# Mutations at the interface of an antibody Fv and a putative bacterial endonuclease

The surface that this antibody Fv covers on its target, a putative bacterial endonuclease, is built from helices and the neighbouring strands and loops. It is rich in arginine, with acidic, polar and hydrophobic side chains in between. Every structure and binding effect described here is predicted by computation rather than measured.

Target sequence: MVYTYIVRCADGTLYTGWTVDVPARMAAHNAGHGARYTRGRLPVTLVYTEEHPTRRQAQQREAAIKKLSRKAKEQLLQQTGETENDEKHKQFDCSKLT

Starting design: VH: QVQLVQSGAEVKKPGSSVKVSCKASGGTFGSYTYHWVRQAPGQGLEWMGEIFPKYGVADYNQRFKGRVTITADESTSTAYMELSSLRSEDTAVYYCAREDPIDEYRYLDIWGQGTLVTVSS VL: DIVMTQTPLSLSVTPGQPASISCRSSQSLLYDDDENFLHWYLQKPGQSPQLLIYEASNRASGVPDRFSGSGSGTDFTLKISRVEAEDVGVYYCMQGFILPYTFGQGTKLEIK

The two are predicted to dock like this:
Amino acid sequence: MVYTYIVRCADGTLYTGWTVDVPARMAAHNAGHGARYTRGRLPVTLVYTEEHPTRRQAQQREAAIKKLSRKAKEQLLQQTGETENDEKHKQFDCSKLT
Amino acid sequence: QVQLVQSGAEVKKPGSSVKVSCKASGGTFGSYTYHWVRQAPGQGLEWMGEIFPKYGVADYNQRFKGRVTITADESTSTAYMELSSLRSEDTAVYYCAREDPIDEYRYLDIWGQGTLVTVSS
Amino acid sequence: DIVMTQTPLSLSVTPGQPASISCRSSQSLLYDDDENFLHWYLQKPGQSPQLLIYEASNRASGVPDRFSGSGSGTDFTLKISRVEAEDVGVYYCMQGFILPYTFGQGTKLEIK
């Protein structure tokens, strides 16, 4: 499976990406080997994942999410946070990181 | 020190199939994606598809939909591309190439030597 | 699909002189106002393509500093400050912005 994800940066902004390995991608971001956007805003915290069968679908979803307003993105995070057993829309529990 | 070594040249008749192999050495096979790119004689480069062997995820150029199948064998560190229903316009050099999917490089860093496939009646 | 257009398609250069190759994409390759997923490859005669420049302007390991890349969005340039005999081959730009990856038609660089 391929994933579309959202991280919350240290400045409170949201960054959307895609990956095949969410833990490895989070480690790469926080080691300073991720996107240029996040390297200036470390640490990042994973707040949303979405599962797709192909890279193309994950990238299409990534592009769509990037066009959302901040309010719409926050609504997306809240919807999946309420679905504890939905493996297609995994979201990390931010309370465990604070 | 990382190398991609491809299978040898092949001569095929129209309507048949070809399966080209790409063996990776000097690294972790499953941590990368493997891409197939072809080049007709005197022509440019055309991306055919990719596979992520660790997860069994493949994606294809729709120009080849139904004719190309990309697979991988982790036990032998080998990726494969099979092209069916061959036509004379499928005569090309077929390259495999590697991408690191984790660091968001989105480029092909290491290429195999290429495999010439000739389709003639 | 993103169409990549290179100019010129052929270039004949006296050794020691500069060369410049243009690549234009049918849509922006700029990701998040930050990264350009545009890459340059050189295919020397009889060889596989090899990476020269990644993300518009970064030289790959072992690439001489006479090669430089610039540009953003839809317009990109590869420059060779002083062409040497070993630089002959076909230069391709490639977009890595979205699948399918697509290449320019290539620019053949010749000496003389």

Numbering is sequential along each chain. Binder residues are marked heavy or light, and all others belong to the target. At the start, CDR-H2 meets V20, D21, R55 and R56, while CDR-H3 reaches R25, R55 and E62. CDR-L1 lies against R36 and K66, and CDR-L3 against R55. Each trial modifies the current lead, the best design so far, and is compared with it.

## Trial 1: heavy A58→T and light Y31→Q

With heavy A58→T and light Y31→Q together, predicted affinity is higher, and this variant becomes the current lead. In CDR-H2, the alanine grazes T54, whereas threonine makes no steady contact. In CDR-L1, the tyrosine rests against Y15, E62 and K66, hydrogen bonding to E62, K66 and the T16 backbone. Glutamine keeps only the K66 packing. Light P100 gains contact with R56 as heavy D59 and heavy Y60 lose interactions there. These contacts do not explain the gain, and neither mutation can be credited alone.

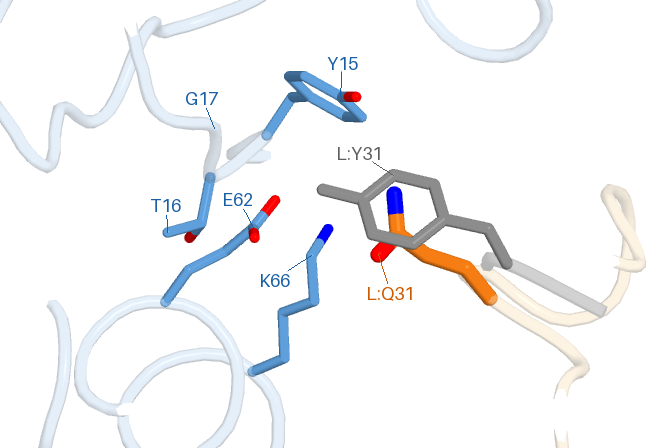
Light Y31→Q beside Y15, E62 and K66, with the old side chain gray, the new one orange and target residues blue. In every panel, a dashed line is a polar contact in that particular model; the description keeps to bonds found in a majority of the models.

## Trial 2: heavy E99→D

Heavy E99→D, in CDR-H3, gives lower predicted affinity. The glutamate forms a salt bridge with R55, but the variant cannot be placed reliably. Aspartate keeps the charge and is one methylene shorter, so inadequate reach is a plausible cause.

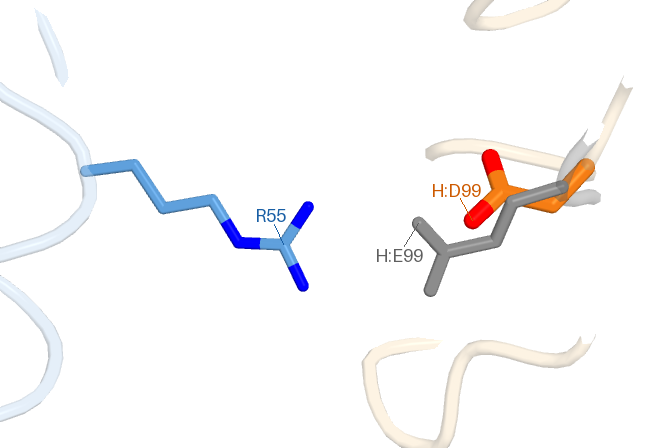
Heavy E99→D with target R55.

## Trial 3: heavy R106→K

After heavy R106→K, predicted affinity is about the same, and the arginine stays. This CDR-H3 position exchanges its salt bridge with E62 for packing against W18, while heavy D59 regains a salt bridge with R56. The gains may offset the losses.

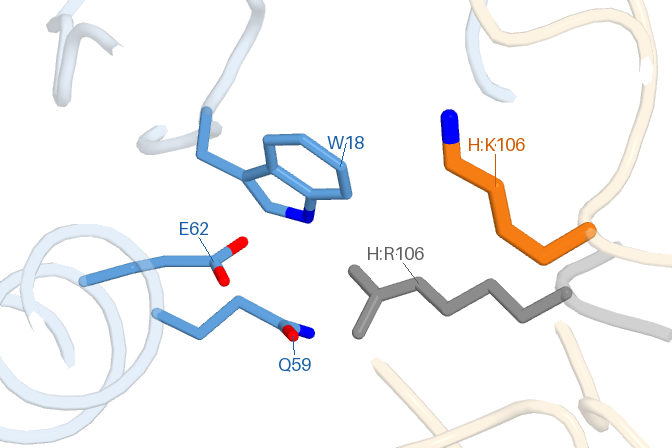
Heavy R106→K near target W18, Q59 and E62.

## Trial 4: heavy Y105→D

Heavy Y105→D leaves predicted affinity essentially unchanged and is not kept. The CDR-H3 tyrosine only brushes R36 and R39, and aspartate finds no lasting partner. An acid placed near arginines does not necessarily pair with them.

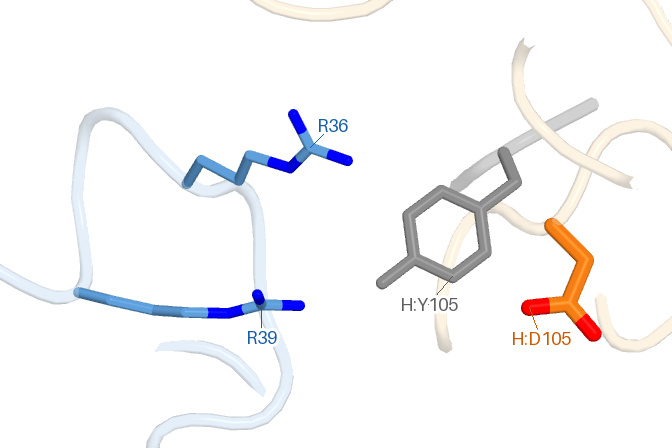
Heavy Y105→D with target R36 and R39.

## Trial 5: heavy Y105→K

The opposite charge, heavy Y105→K, also makes little difference to predicted affinity, so the current lead stands. Where tyrosine made glancing contact, lysine sits near the similarly charged R39. Tolerance of either charge suggests that this position contributes little to the interface.

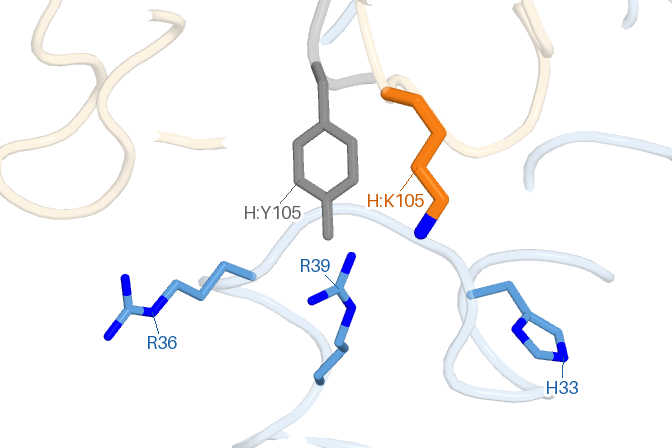
Heavy Y105→K near target H33, R36 and R39.

## Trial 6: light I98→L

With light I98→L, predicted affinity stays about level, and isoleucine is retained. This CDR-L3 residue lies against Q59 and Q60, whereas leucine, branched further from the backbone, only skims Q59. Renewed bonds from heavy D59 and heavy Y60 to R56 may compensate.

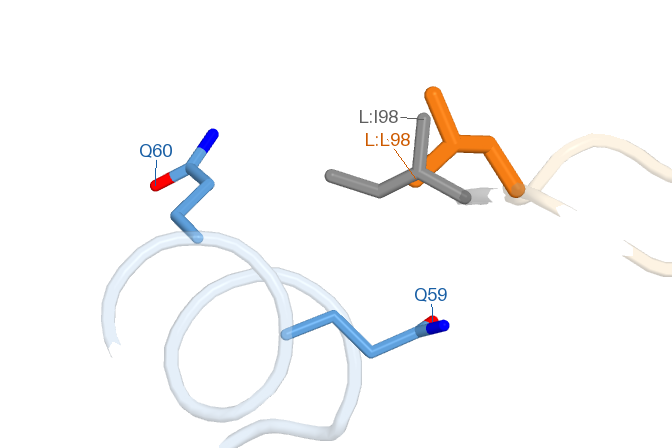
Light I98→L beside target Q59 and Q60.

## Trial 7: light E35→L

Light E35→L yields higher predicted affinity and is carried forward. The CDR-L1 glutamate hydrogen bonds to the R36 backbone, while leucine makes only faint contact with R36, so the local change does not explain the result. The benefit may arise at R56, which loses light P100 but recovers packing and a salt bridge with heavy D59, and a hydrogen bond to the heavy Y60 backbone. Similar recoveries accompany neutral mutations, however.

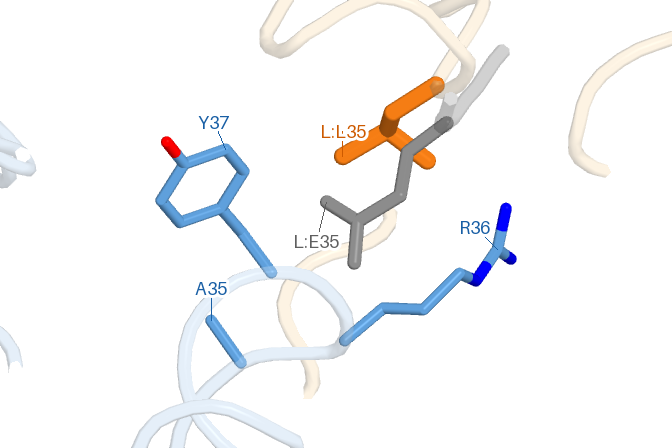
Light E35→L alongside target A35, R36 and Y37.

## Trial 8: heavy D59→L

For heavy D59→L, predicted affinity is much lower. The CDR-H2 aspartate accepts hydrogen bonds from the backbone of R55 and R56, and it also packs against R56 and pairs with its charge. Leucine instead rests on T54, and the binder shifts on the target. Although similar in shape, leucine cannot make these polar bonds, which probably help fix the binder's orientation.

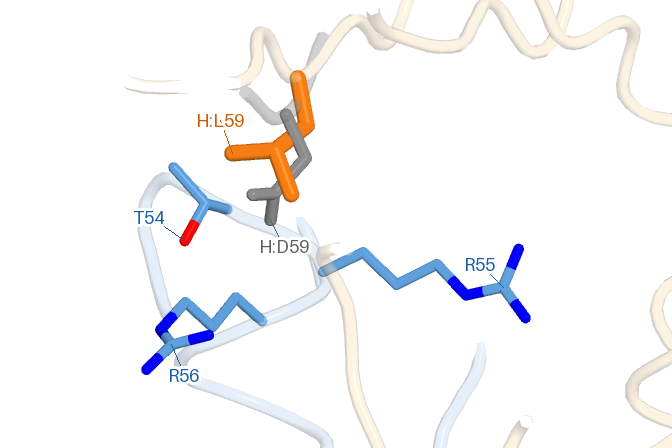
Heavy D59→L with target T54, R55 and R56.

## Trial 9: heavy E104→K

Reversing a CDR-H3 charge with heavy E104→K results in lower predicted affinity. Glutamate contacts A35 and hydrogen bonds to the R36 backbone. Lysine lies against W18 and R25 and forms a salt bridge with E62. The nearby positive charge of R25, together with the lost backbone bond, may outweigh that new pairing.

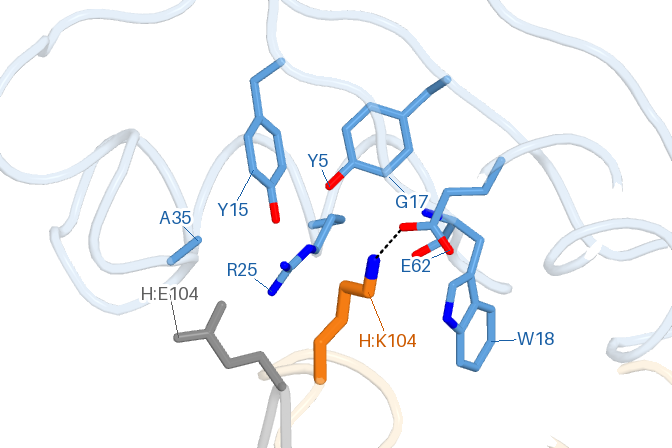
Heavy E104→K among target W18, R25, A35 and E62.

## Trial 10: light Y101→T

When light Y101→T is introduced, predicted affinity is far lower. The CDR-L3 tyrosine hydrogen bonds to R55, and no dependable arrangement of the complex emerges with threonine. Threonine also has a hydroxyl, but presumably holds it too close to the backbone to reach the arginine.

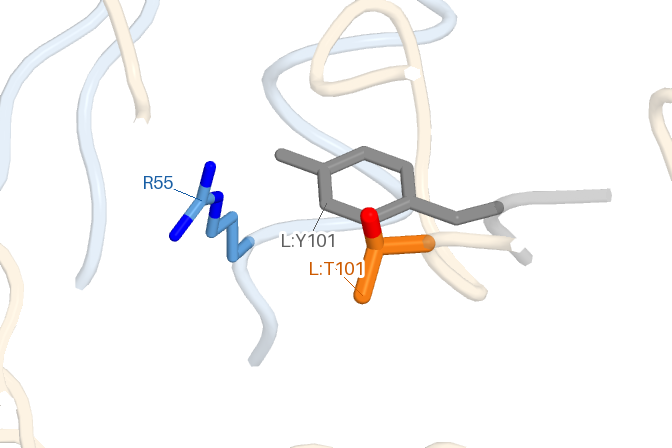
Light Y101→T with target R55.

## Trial 11: light I98→Y

The light I98→Y variant has lower predicted affinity. Tyrosine packs against Q59 and Q60 as isoleucine does, and heavy E104 even gains a salt bridge with R39. The contacts do not account for the decline, although the ring may fit less comfortably than isoleucine or leucine.

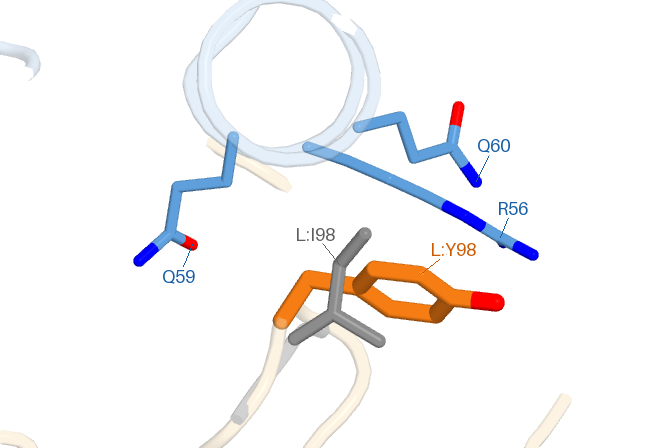
Light I98→Y near target R56, Q59 and Q60.

## Trial 12: heavy F52→W and light L99→D

Combining heavy F52→W with light L99→D makes predicted affinity much lower. In the current lead, the CDR-H2 phenylalanine covers V20, while the CDR-L3 leucine lies along R55 and hydrogen bonds to R56 through its own backbone. The variant's placement is too uncertain to assign contacts. Tryptophan could crowd V20, and aspartate could remove useful nonpolar packing, but their effects cannot be separated.

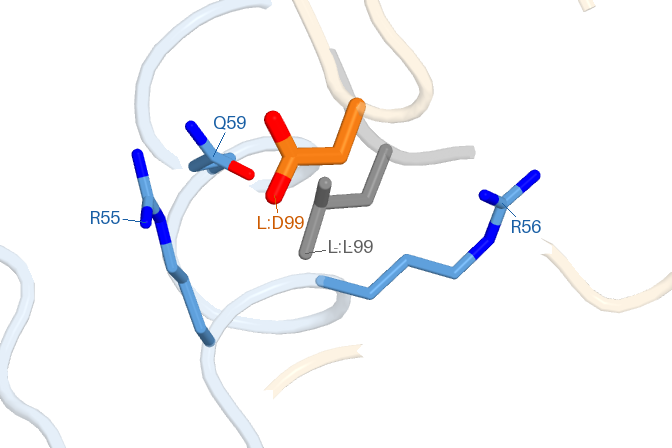
Light L99→D with target R55, R56 and Q59.

## Trial 13: light Q31→A and light D32→N

The CDR-L1 pair light Q31→A and light D32→N gives lower predicted affinity. Alanine preserves the glutamine's contact with K66. Asparagine keeps the aspartate's packing against Y15 and adds a hydrogen bond to the T16 backbone, but loses the Y37 contact and the K66 salt bridge. Light D34 also loses its salt bridge with R36. Poorer charge pairing is a reasonable explanation, though neither mutation is tested alone.

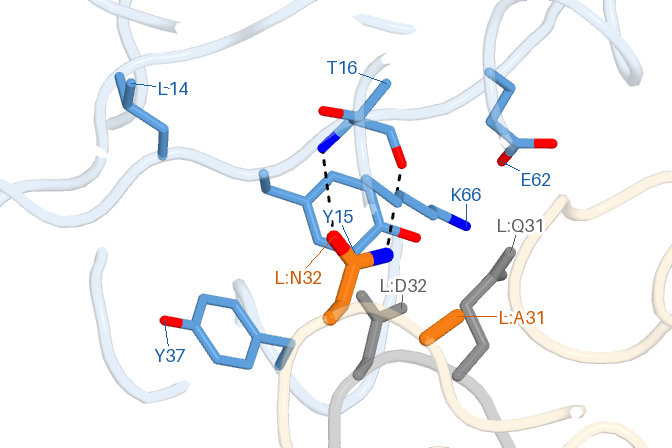
Light Q31→A and light D32→N near target Y15, T16, Y37 and K66.

## Trial 14: heavy E50→R

With heavy E50→R in CDR-H2, predicted affinity is far lower. The glutamate forms a salt bridge with R55, and the arginine variant has no reliable modelled position. A larger, positive side chain would be expected to repel R55 and perhaps crowd it.

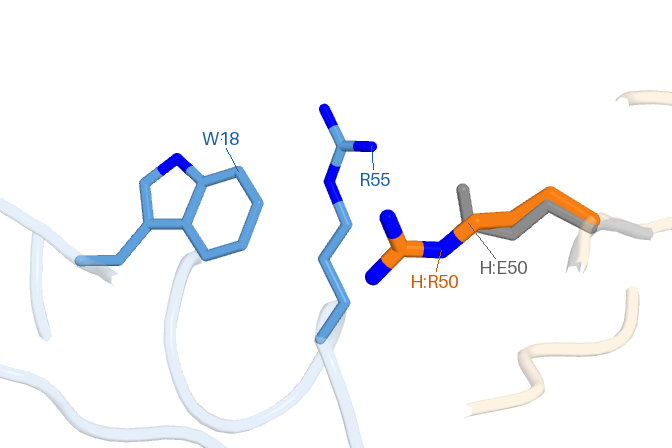
Heavy E50→R near target W18 and R55, with the variant superimposed on the earlier design's pose.

## Trial 15: heavy E104→D

Heavy E104→D produces much higher predicted affinity and joins the current lead. The shorter acid gives up A35 and the R36 backbone to hydrogen bond with W18, despite approaching the negative charge of E62. Alongside it, heavy I102 gains packing against H33 and heavy D103 a salt bridge with R39. Further away, heavy V57 moves from V2 to V20, and heavy D59 loses its packing and salt bridge with R56. A better fit of CDR-H3 as a whole may outweigh the costs.

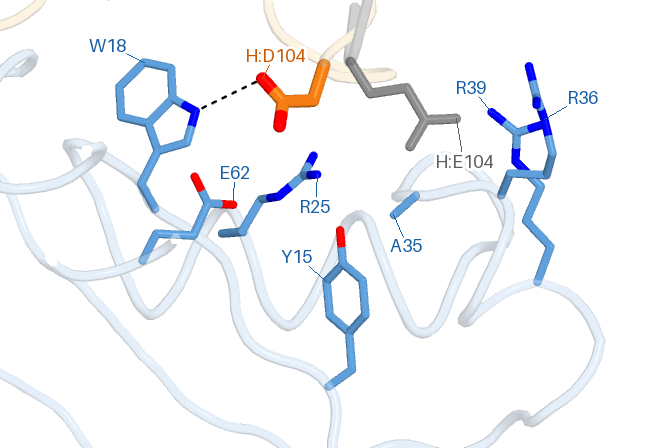
Heavy E104→D among target W18, A35, R36, R39 and E62.

## Trial 16: heavy D104→H

Following heavy D104→H, predicted affinity is much lower, so aspartate stays. Histidine hydrogen bonds to R25 in place of W18, and heavy I102 loses contact with H33. Taken with glutamate and lysine, this suggests that the position suits a short acid better than a longer or non-acidic side chain.

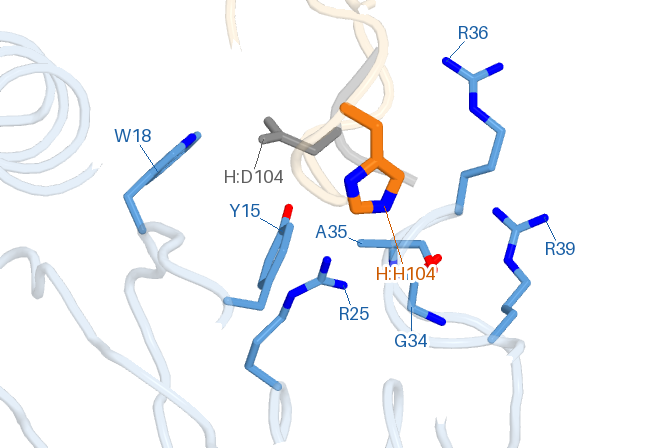
Heavy D104→H near target W18, R25 and R39.

## The design with heavy A58→T, heavy E104→D, light Y31→Q and light E35→L

The best design overall is that of trial 15, which also carries the mutations from trials 1 and 7. Its predicted affinity is much higher than that of the starting design, and its interface is modelled with confidence.

Final design: VH: QVQLVQSGAEVKKPGSSVKVSCKASGGTFGSYTYHWVRQAPGQGLEWMGEIFPKYGVTDYNQRFKGRVTITADESTSTAYMELSSLRSEDTAVYYCAREDPIDDYRYLDIWGQGTLVTVSS VL: DIVMTQTPLSLSVTPGQPASISCRSSQSLLQDDDLNFLHWYLQKPGQSPQLLIYEASNRASGVPDRFSGSGSGTDFTLKISRVEAEDVGVYYCMQGFILPYTFGQGTKLEIK

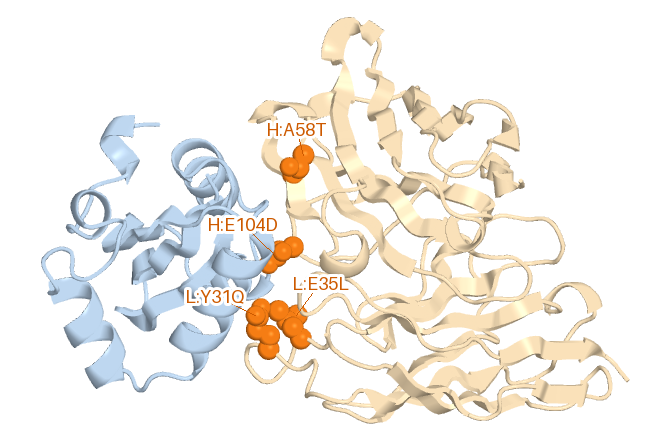
The whole final complex, with the target pale blue, the binder pale orange and side chains that differ from the start as orange spheres.

## What this target wants from a binder

The predictions favor an interface organized around R55, with glutamates at heavy 50 and heavy 99 pairing with its charge and a tyrosine at light 101 supplying a hydrogen bond. An aspartate at heavy 59 holds the backbone of R55 and R56, bonds that persist in the final design without its salt bridge. At heavy 104, the preferred residue is an aspartate that bonds to W18. Length therefore matters alongside charge: the same shortening of an acid is favored at heavy 104 and disfavored at heavy 99.

Around this core, the predictions favor an aliphatic residue at light 98 beside Q59, and leucine over glutamate at light 35 beside R36. Support for phenylalanine at heavy 52 against V20, leucine at light 99 against R55 and aspartate at light 32 facing K66 is less direct, since it comes from paired mutations. The same holds for heavy T58 and light Q31. Heavy 105 tolerates either charge, and heavy 106 accepts lysine.

On these predictions, the changes to avoid are reversing or shortening the polar partners of R55, making heavy 59 hydrophobic, placing lysine or histidine at heavy 104, and enlarging light 98 to tyrosine.